# Designing a nanobody against a PIN family toxin

The target is a bacterial protein, the putative PIN family toxin component of a toxin-antitoxin system.

Target sequence: MSADRPKIRAVFDCMVFLQGAARRESPAGACLLLVELEAVELYLSKEIIAEVRDVLTRPRVKQKFPALTEQLVDRFLAVLEKRAVLIPNVPRVFTYERDLKDEPYINLAIAAGASYLVSRDSDILDLRTPSRPDCDRLRNCAPRLQIVDPVAFLVELRRSEQSRY

Starting nanobody, numbered sequentially along the chain: QVQLQESGGGLVQAGGSLRLSCAASGSNLDFSLAGWYRQAPGKEREFVAAIFRNGFAIYADSVKGRFTISRDNAKNTVYLQMNSLKPEDTAVYYCAVLVFGVTIRSYWGQGTQVTVSS

In silico complex, binder last:
């Protein structure tokens, strides 16, 4: 019965949450719209929730985006936690010495069996490059995981509409 | 710049029907995913229905069988037909659309009030 509604399984990096919360019309905001309209199944971990809260409440972020009040950030995160699937214990199966702060997102994507990791971070996006040893290691852990920026993710959704639905 | 205009809300008795419209300004807009969510006072917003570019629709369990989402691409409009309305359906209804153009943008409506009296 539920096989007629496959959701796209995704993990977003922290900057997607920040840009989407701050600029709703942006491509990152559109990625959040996909979650809101049940087209995408978003995965989170406690580590990621904590990092997103920390980043969105930084004084420099509040200065740049005054509309991101603490009340709005609290509401934004509460909605995310309710909508997303929480993976409570994410094993560290992939190490990324170049950028340790991004390991939680990569390992969450592996644990969730995600189809997409959505990011604007150059260190994460570099994992797509076949000549890099880290790319080969990631392929061994998650052979079907696609790493895309927000615009590419939205284009992939549009393409998948023709074959998926 | 695209602007969304929601209409069709109002006061209706339980068991009645309403049809919401969400019209986007502009011509030759390339909608992708579009849909509706709602928010009752003191509650978090919740998903209602969404429709893909190819016409495939998804619904929240609470409205399945009573609500029908549709789209008219020539008019850049998304509709929500709401039948068998219940007091629990009382909320502000918001539309949202994803538009492919020079840039890929999401647009979010201002909302239309639906009130269902018992």
């Amino acid at each position: 019965m539920s096989a007629d509604r496959p959701k796209i399984r995704a993990v977003f990096d922290c900057m997607v949450f920040l840009q989407g919360a701050a600029r709703r019309e942006s491509p990152a905001g559109a990625c959040l719209l996909l979650v809101e309209l049940e087209a995408v199944e978003l995965y989170l971990s406690k580590e990621i929730i904590a990092e997103v809260r920390d980043v969105l409440t930084r004084p420099r972020v509040k200065q740049k985006f005054p509309a991101l009040t603490e009340q709005l950030v609290d509401r934004f995160l509460a909605v995310l936690e309710k909508r997303a699937v929480l993976i409570p214990n994410v094993p560290r199966v992939f190490t990324y010495e170049r950028d340790l702060k991004d390991e939680p997102y990569i390992n969450l994507a592996i644990a969730a069996g995600a189809s997409y990791l959505v990011s604007r971070d150059s260190d994460i996006l570099d994992l797509r490059t076949p000549s890099r040893p880290d790319c080969d290691r990631l392929r061994n852990c998650a052979p079907r995981l696609q790493i895309v920026d927000p615009v590419a993710f939205l284009v992939e959704l549009r393409r998948s509409e023709q074959s998926r639905y | 710049q695209v602007q969304l205009q929601e209409s069709g809300g109002g006061l209706v008795q339980a068991g009645g029907s309403l049809r919401l419209s969400c019209a986007a300004s502009g011509s030759n807009l390339d909608f992708s995913l579009a849909g509706w969510y709602r928010q009752a006072p003191g509650k978090e917003r919740e998903f209602v229905a969404a429709i893909f570019r190819n016409g495939f629709a998804i619904y929240a369990d609470s409205v399945k069988g009573r609500f029908t989402i549709s789209r008219d691409n020539a008019k850049n409009t998304v509709y929500l037909q709401m039948n068998s309305l219940k007091p629990e359906d009382t909320a502000v209804y918001y539309c949202a659309v994803l538009v492919f153009g020079v840039t890929i943008r999401s647009y979010w409506g201002q909302g239309t009030q639906v009130t269902v009296s018992s």

All structures and effects described here are computed, not measured in experiments.

## Contacts across the three loops

Problem: Step 1 applies D30E+R105K+S106T to the starting nanobody, the first incumbent. What happens?

Solution: Predicted affinity decreases sharply. In the incumbent, D30 forms a salt bridge with target R158, R105 grazes target E25, and S106 hydrogen-bonds to the target's R24 backbone while resting against A30 and L33. These mutations look conservative, yet the variant has no reliable placement, and none can be singled out.

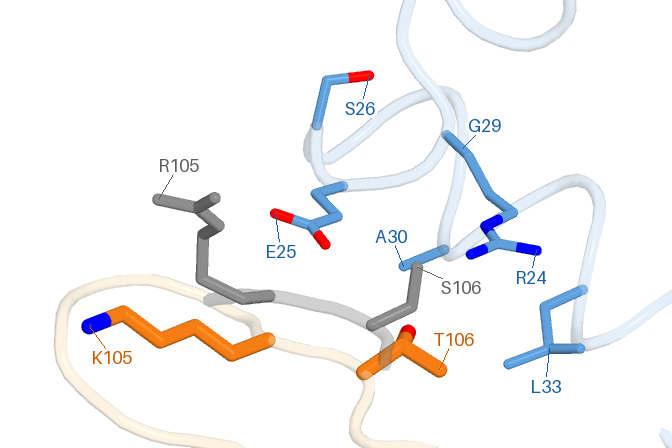
Binder S106T and R105K near target R24, E25, A30 and L33, with old side chains gray, new ones orange and target residues blue. Only one of the repeated predictions is pictured each time, with dashes for its possible hydrogen bonds; the text follows the consensus of the predictions, so the two can differ.

Problem: How does D30N+A34S+I104N+S106T fare?

Solution: It is expected to hurt badly, leaving the binding geometry uncertain. D30N removes the charge facing target R158, while I104N and A34S put polar groups beside target L154 and L37. Any of these, or the branched T106, could contribute.

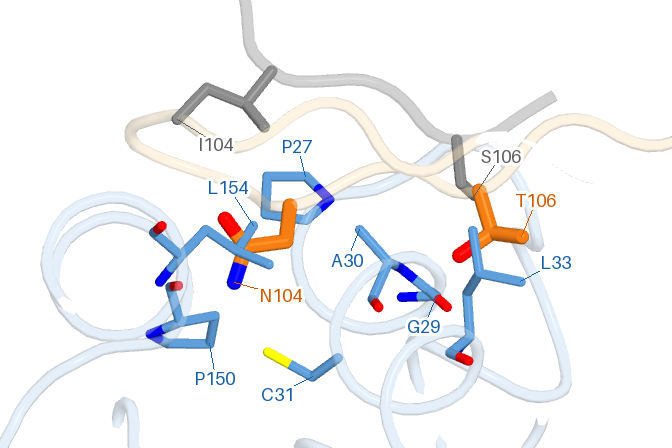
I104N and S106T, overlaid on the earlier pose, near target A30, L33 and L154.

Problem: What follows from D30E+N54S+I58N?

Solution: This step is predicted to improve binding and becomes the incumbent. E30 keeps the salt bridge to target R158. In CDR2, S54 gives up packing against target Y165 and only brushes E161, while N58 loosens the contact with target E38. These lighter contacts do not explain the gain.

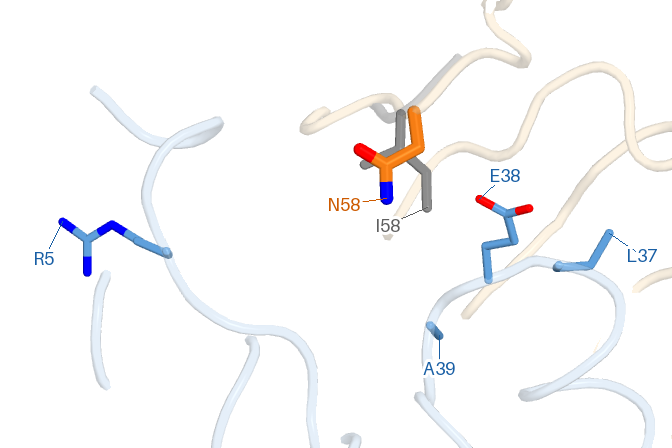
I58N near target L37, E38 and A39.

Problem: What is the effect of S32T+A50P+R53F+N58G?

Solution: A large decrease in affinity is predicted. T32 and S54 gain hydrogen bonds to target R158 and E161 respectively, and P50 settles against target L37. However, F53 loses the backbone hydrogen bond to E161, and G58 leaves target E38. Those losses, or altered loop geometry from proline and glycine, may outweigh the additions.

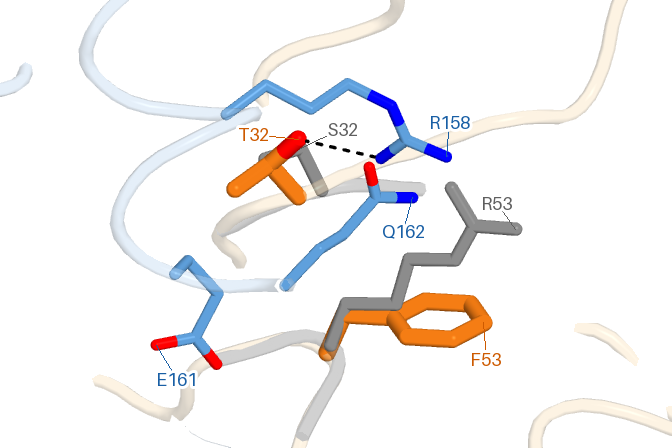
S32T and R53F near target R158 and E161.

## CDR3 and its neighbors

Problem: What does S106D do on its own?

Solution: It is predicted to impair binding severely, and no dependable complex emerges. Serine donated a hydrogen bond to the target's R24 backbone beside nonpolar A30 and L33. Aspartate is larger and normally cannot donate that bond, and burying its charge here is probably costly.

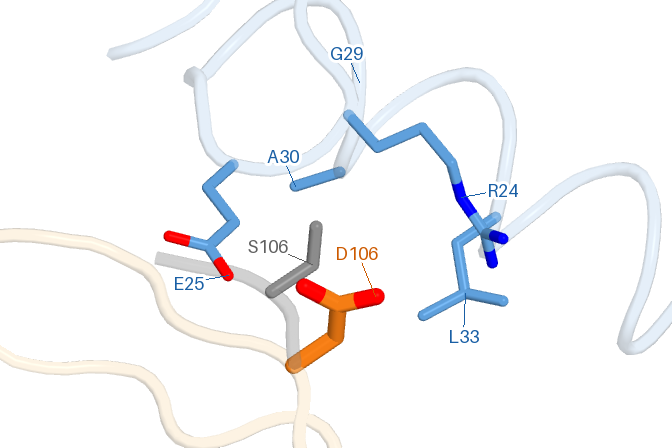
S106D near target R24, A30 and L33.

Problem: How does R105Y compare with the incumbent?

Solution: Predicted affinity decreases. Binder R105 forms a salt bridge with target E25 in this incumbent, whereas neutral tyrosine hardly reaches it. Binder F52 gains contact with target R5, but F100 loses target V155. The missing charge pair is a plausible cause.

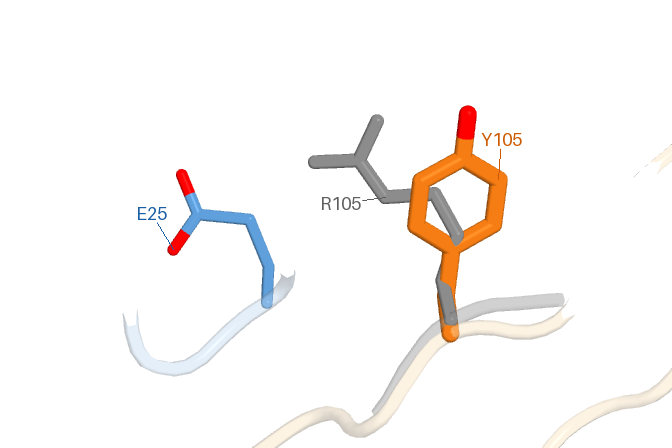
R105Y beside target E25.

Problem: What comes of G35K+R53I+F100S+I104G?

Solution: The step is expected to hurt greatly and yields no trustworthy pose. It strips away the hydrophobic side chains covering target L154 and V155, puts lysine beside target L37, and replaces an arginine near target E161. Their separate effects are unknown.

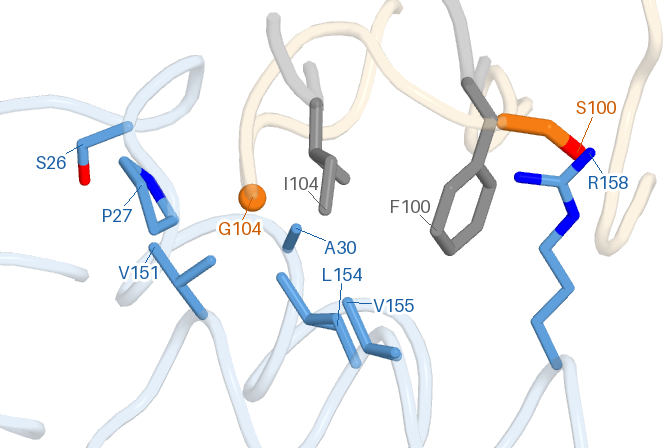
I104G and F100S, overlaid on the earlier pose, near target L154, V155 and R158.

Problem: What happens with S32R+I104M+S106N?

Solution: Predicted affinity falls steeply, with no clear docking position. R32 could bring positive charge close to target R158, M104 reshapes the side chain that met target L154, and N106 may crowd target A30 and L33.

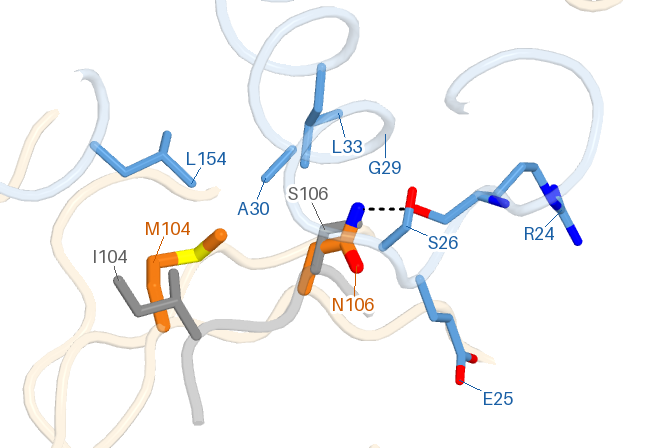
S106N and I104M near target A30, L33 and L154.

## CDR2 and the surrounding contacts

Problem: What does F52W change?

Solution: It is expected to help, and it is carried forward. Like phenylalanine, W52 lies against target A39 and E161, and its broader ring probably covers them better. Elsewhere, framework Y37 gains contact with target E36, although framework R45 approaches the like-charged target R24.

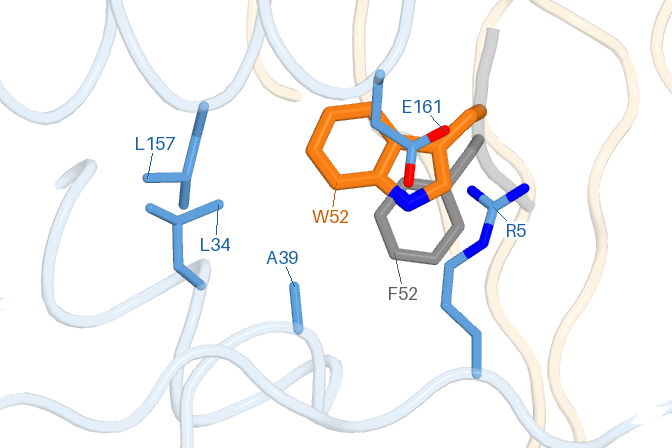
F52W near target R5, A39, L157 and E161.

Problem: How does E30W+N58F+R105K+S106W fare?

Solution: Binding is predicted to be heavily impaired, and the complex cannot be placed with confidence. W30 forfeits the salt bridge to target R158, K105 alters the partner of target E25, and F58 adds bulk near target L37 and E38. W106 may well be too large for serine's site.

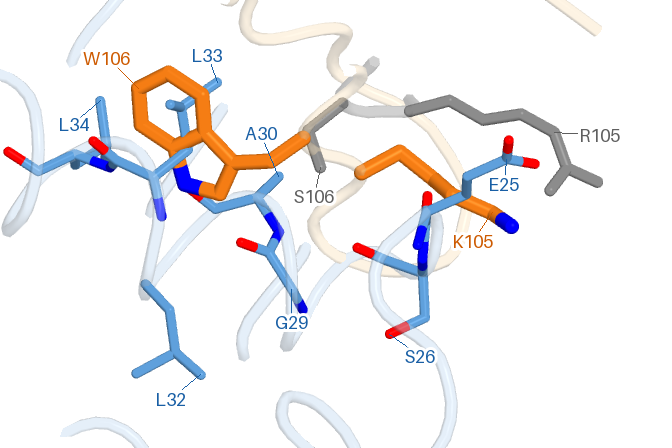
S106W and R105K, overlaid on the earlier pose, near target E25, A30 and L33.

Problem: What is the result of F56A+N58L+A96V+L98M?

Solution: Predicted affinity drops markedly, leaving no convincing pose. A56 removes the ring that lay against target R5, and L58 puts a nonpolar group near target E38. V96 and M98 reshape contacts with target L33 and L154. Adding or preserving hydrophobicity evidently does not guarantee a fit.

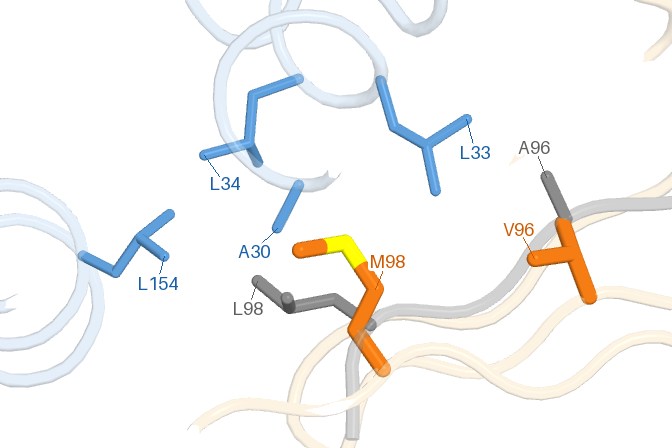
L98M and A96V near target L33 and L154.

Problem: What does S54R+F56W+L98F do?

Solution: It is expected to hurt substantially. R54 engages target E161 and Y165, and W56 extends from target R5 to E161 and R164. But the nanobody shifts: F98 meets target L33 and L37 instead of L154, and framework Y37 loses its hydrogen bond to target R24. The added bulk may disturb the overall fit.

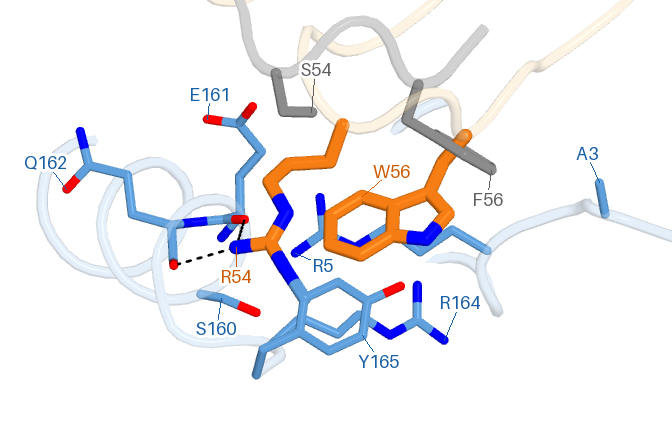
F56W and S54R near target R5, E161, R164 and Y165.

## Along the CDR3 loop

Problem: What follows from V97E+S106L+Y107L?

Solution: A large decrease in affinity is predicted. L106 still lies against target A30 and L33 but loses the hydrogen bond to R24. E97 and L107 make no lasting contact, where their predecessors touched target L33 and E25. Binder S32 gains a bond to target R158, but framework Y37 and R45 lose contacts, perhaps because leucine props the interface apart.

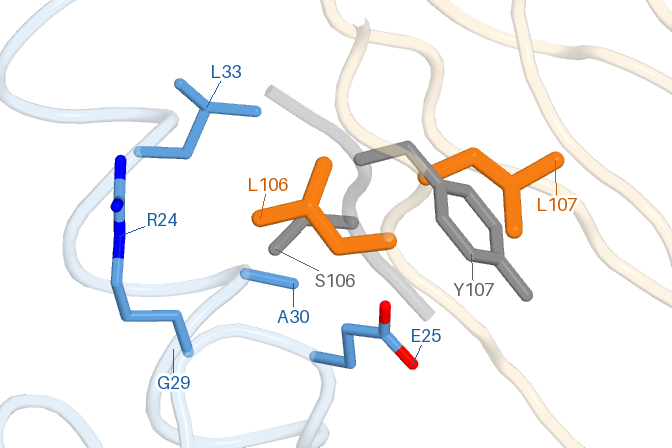
S106L and Y107L near target R24, E25, A30 and L33.

Problem: How does S32L+F100N+V102S+S106A compare?

Solution: It is predicted to improve binding and replaces the incumbent. L32 now leans on target R158, which also hydrogen-bonds to N100 and the G101 backbone. A106 keeps contact with target A30 and L33 without serine's hydrogen bonds, and position 102 stays clear of the target.

Binder W52 also reaches target L157. Reorganization around R158 may offset the loss of F100 and L98 packing and of the R105 salt bridge, though no mutation is tested alone.

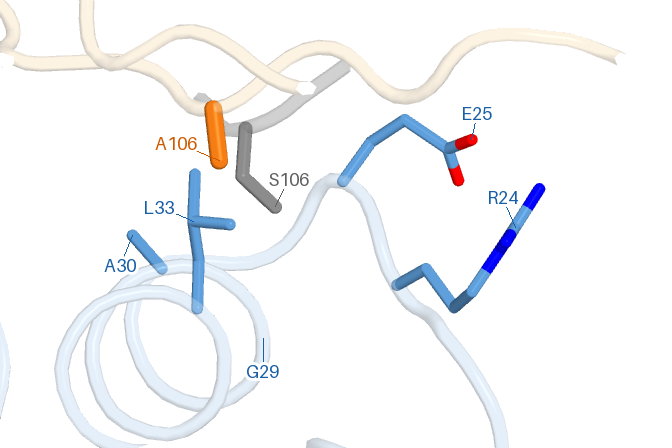
S106A near target R24, A30 and L33.

Problem: What is the effect of G35H+S54R+G101A?

Solution: Predicted affinity decreases greatly, and the pose becomes unreliable. H35 adds bulk beside target L37, and R54 replaces a serine that only skimmed target R5 and E161. A101 may restrict the backbone that bonded to target R158.

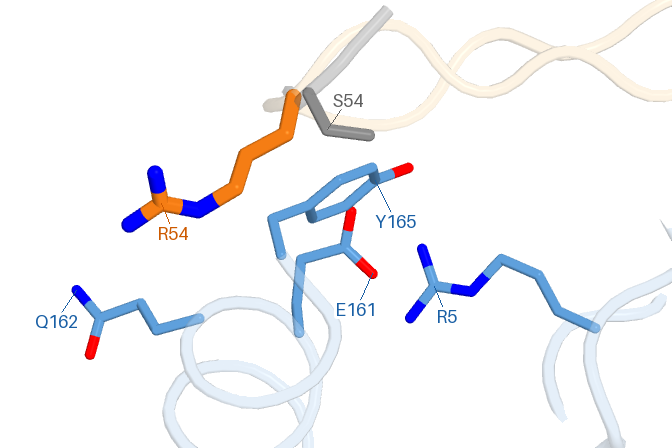
S54R near target R5, E161 and Y165.

## What the target wants

The best design comes from step 14, with a confidently modelled interface and predicted binding far better than the start. It carries D30E+S32L+F52W+N54S+I58N+F100N+V102S+S106A.

Final sequence: QVQLQESGGGLVQAGGSLRLSCAASGSNLEFLLAGWYRQAPGKEREFVAAIWRSGFANYADSVKGRFTISRDNAKNTVYLQMNSLKPEDTAVYYCAVLVNGSTIRAYWGQGTQVTVSS

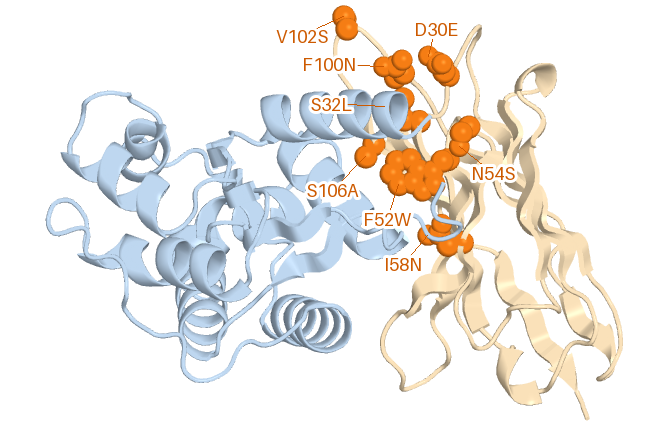
The final complex, with the target pale blue, the binder pale orange and changed side chains as orange spheres.

The predictions favor compact nonpolar residues, binder A96 and A106, against target L33, with binder L33 and F47 covering target L37. Binder W52, the only isolated gain, spans target R5, A39, L157 and E161, while F56 covers target A3 to R5.

Target R158 is met by nonpolar L32 and I104 and by hydrogen bonds from N100 and the G101 backbone. Binder R53, E44 and R45 supply opposite charges for target E161, R75 and E36, and W108 holds target R24 and L33.

The predictions argue against aspartate at binder position 106 and, less directly, anything larger than serine there. Tyrosine at 105 is disfavored when it costs the salt bridge to target E25. Enlarging G35 and placing arginine at 54 also look risky, though both appear only alongside other mutations.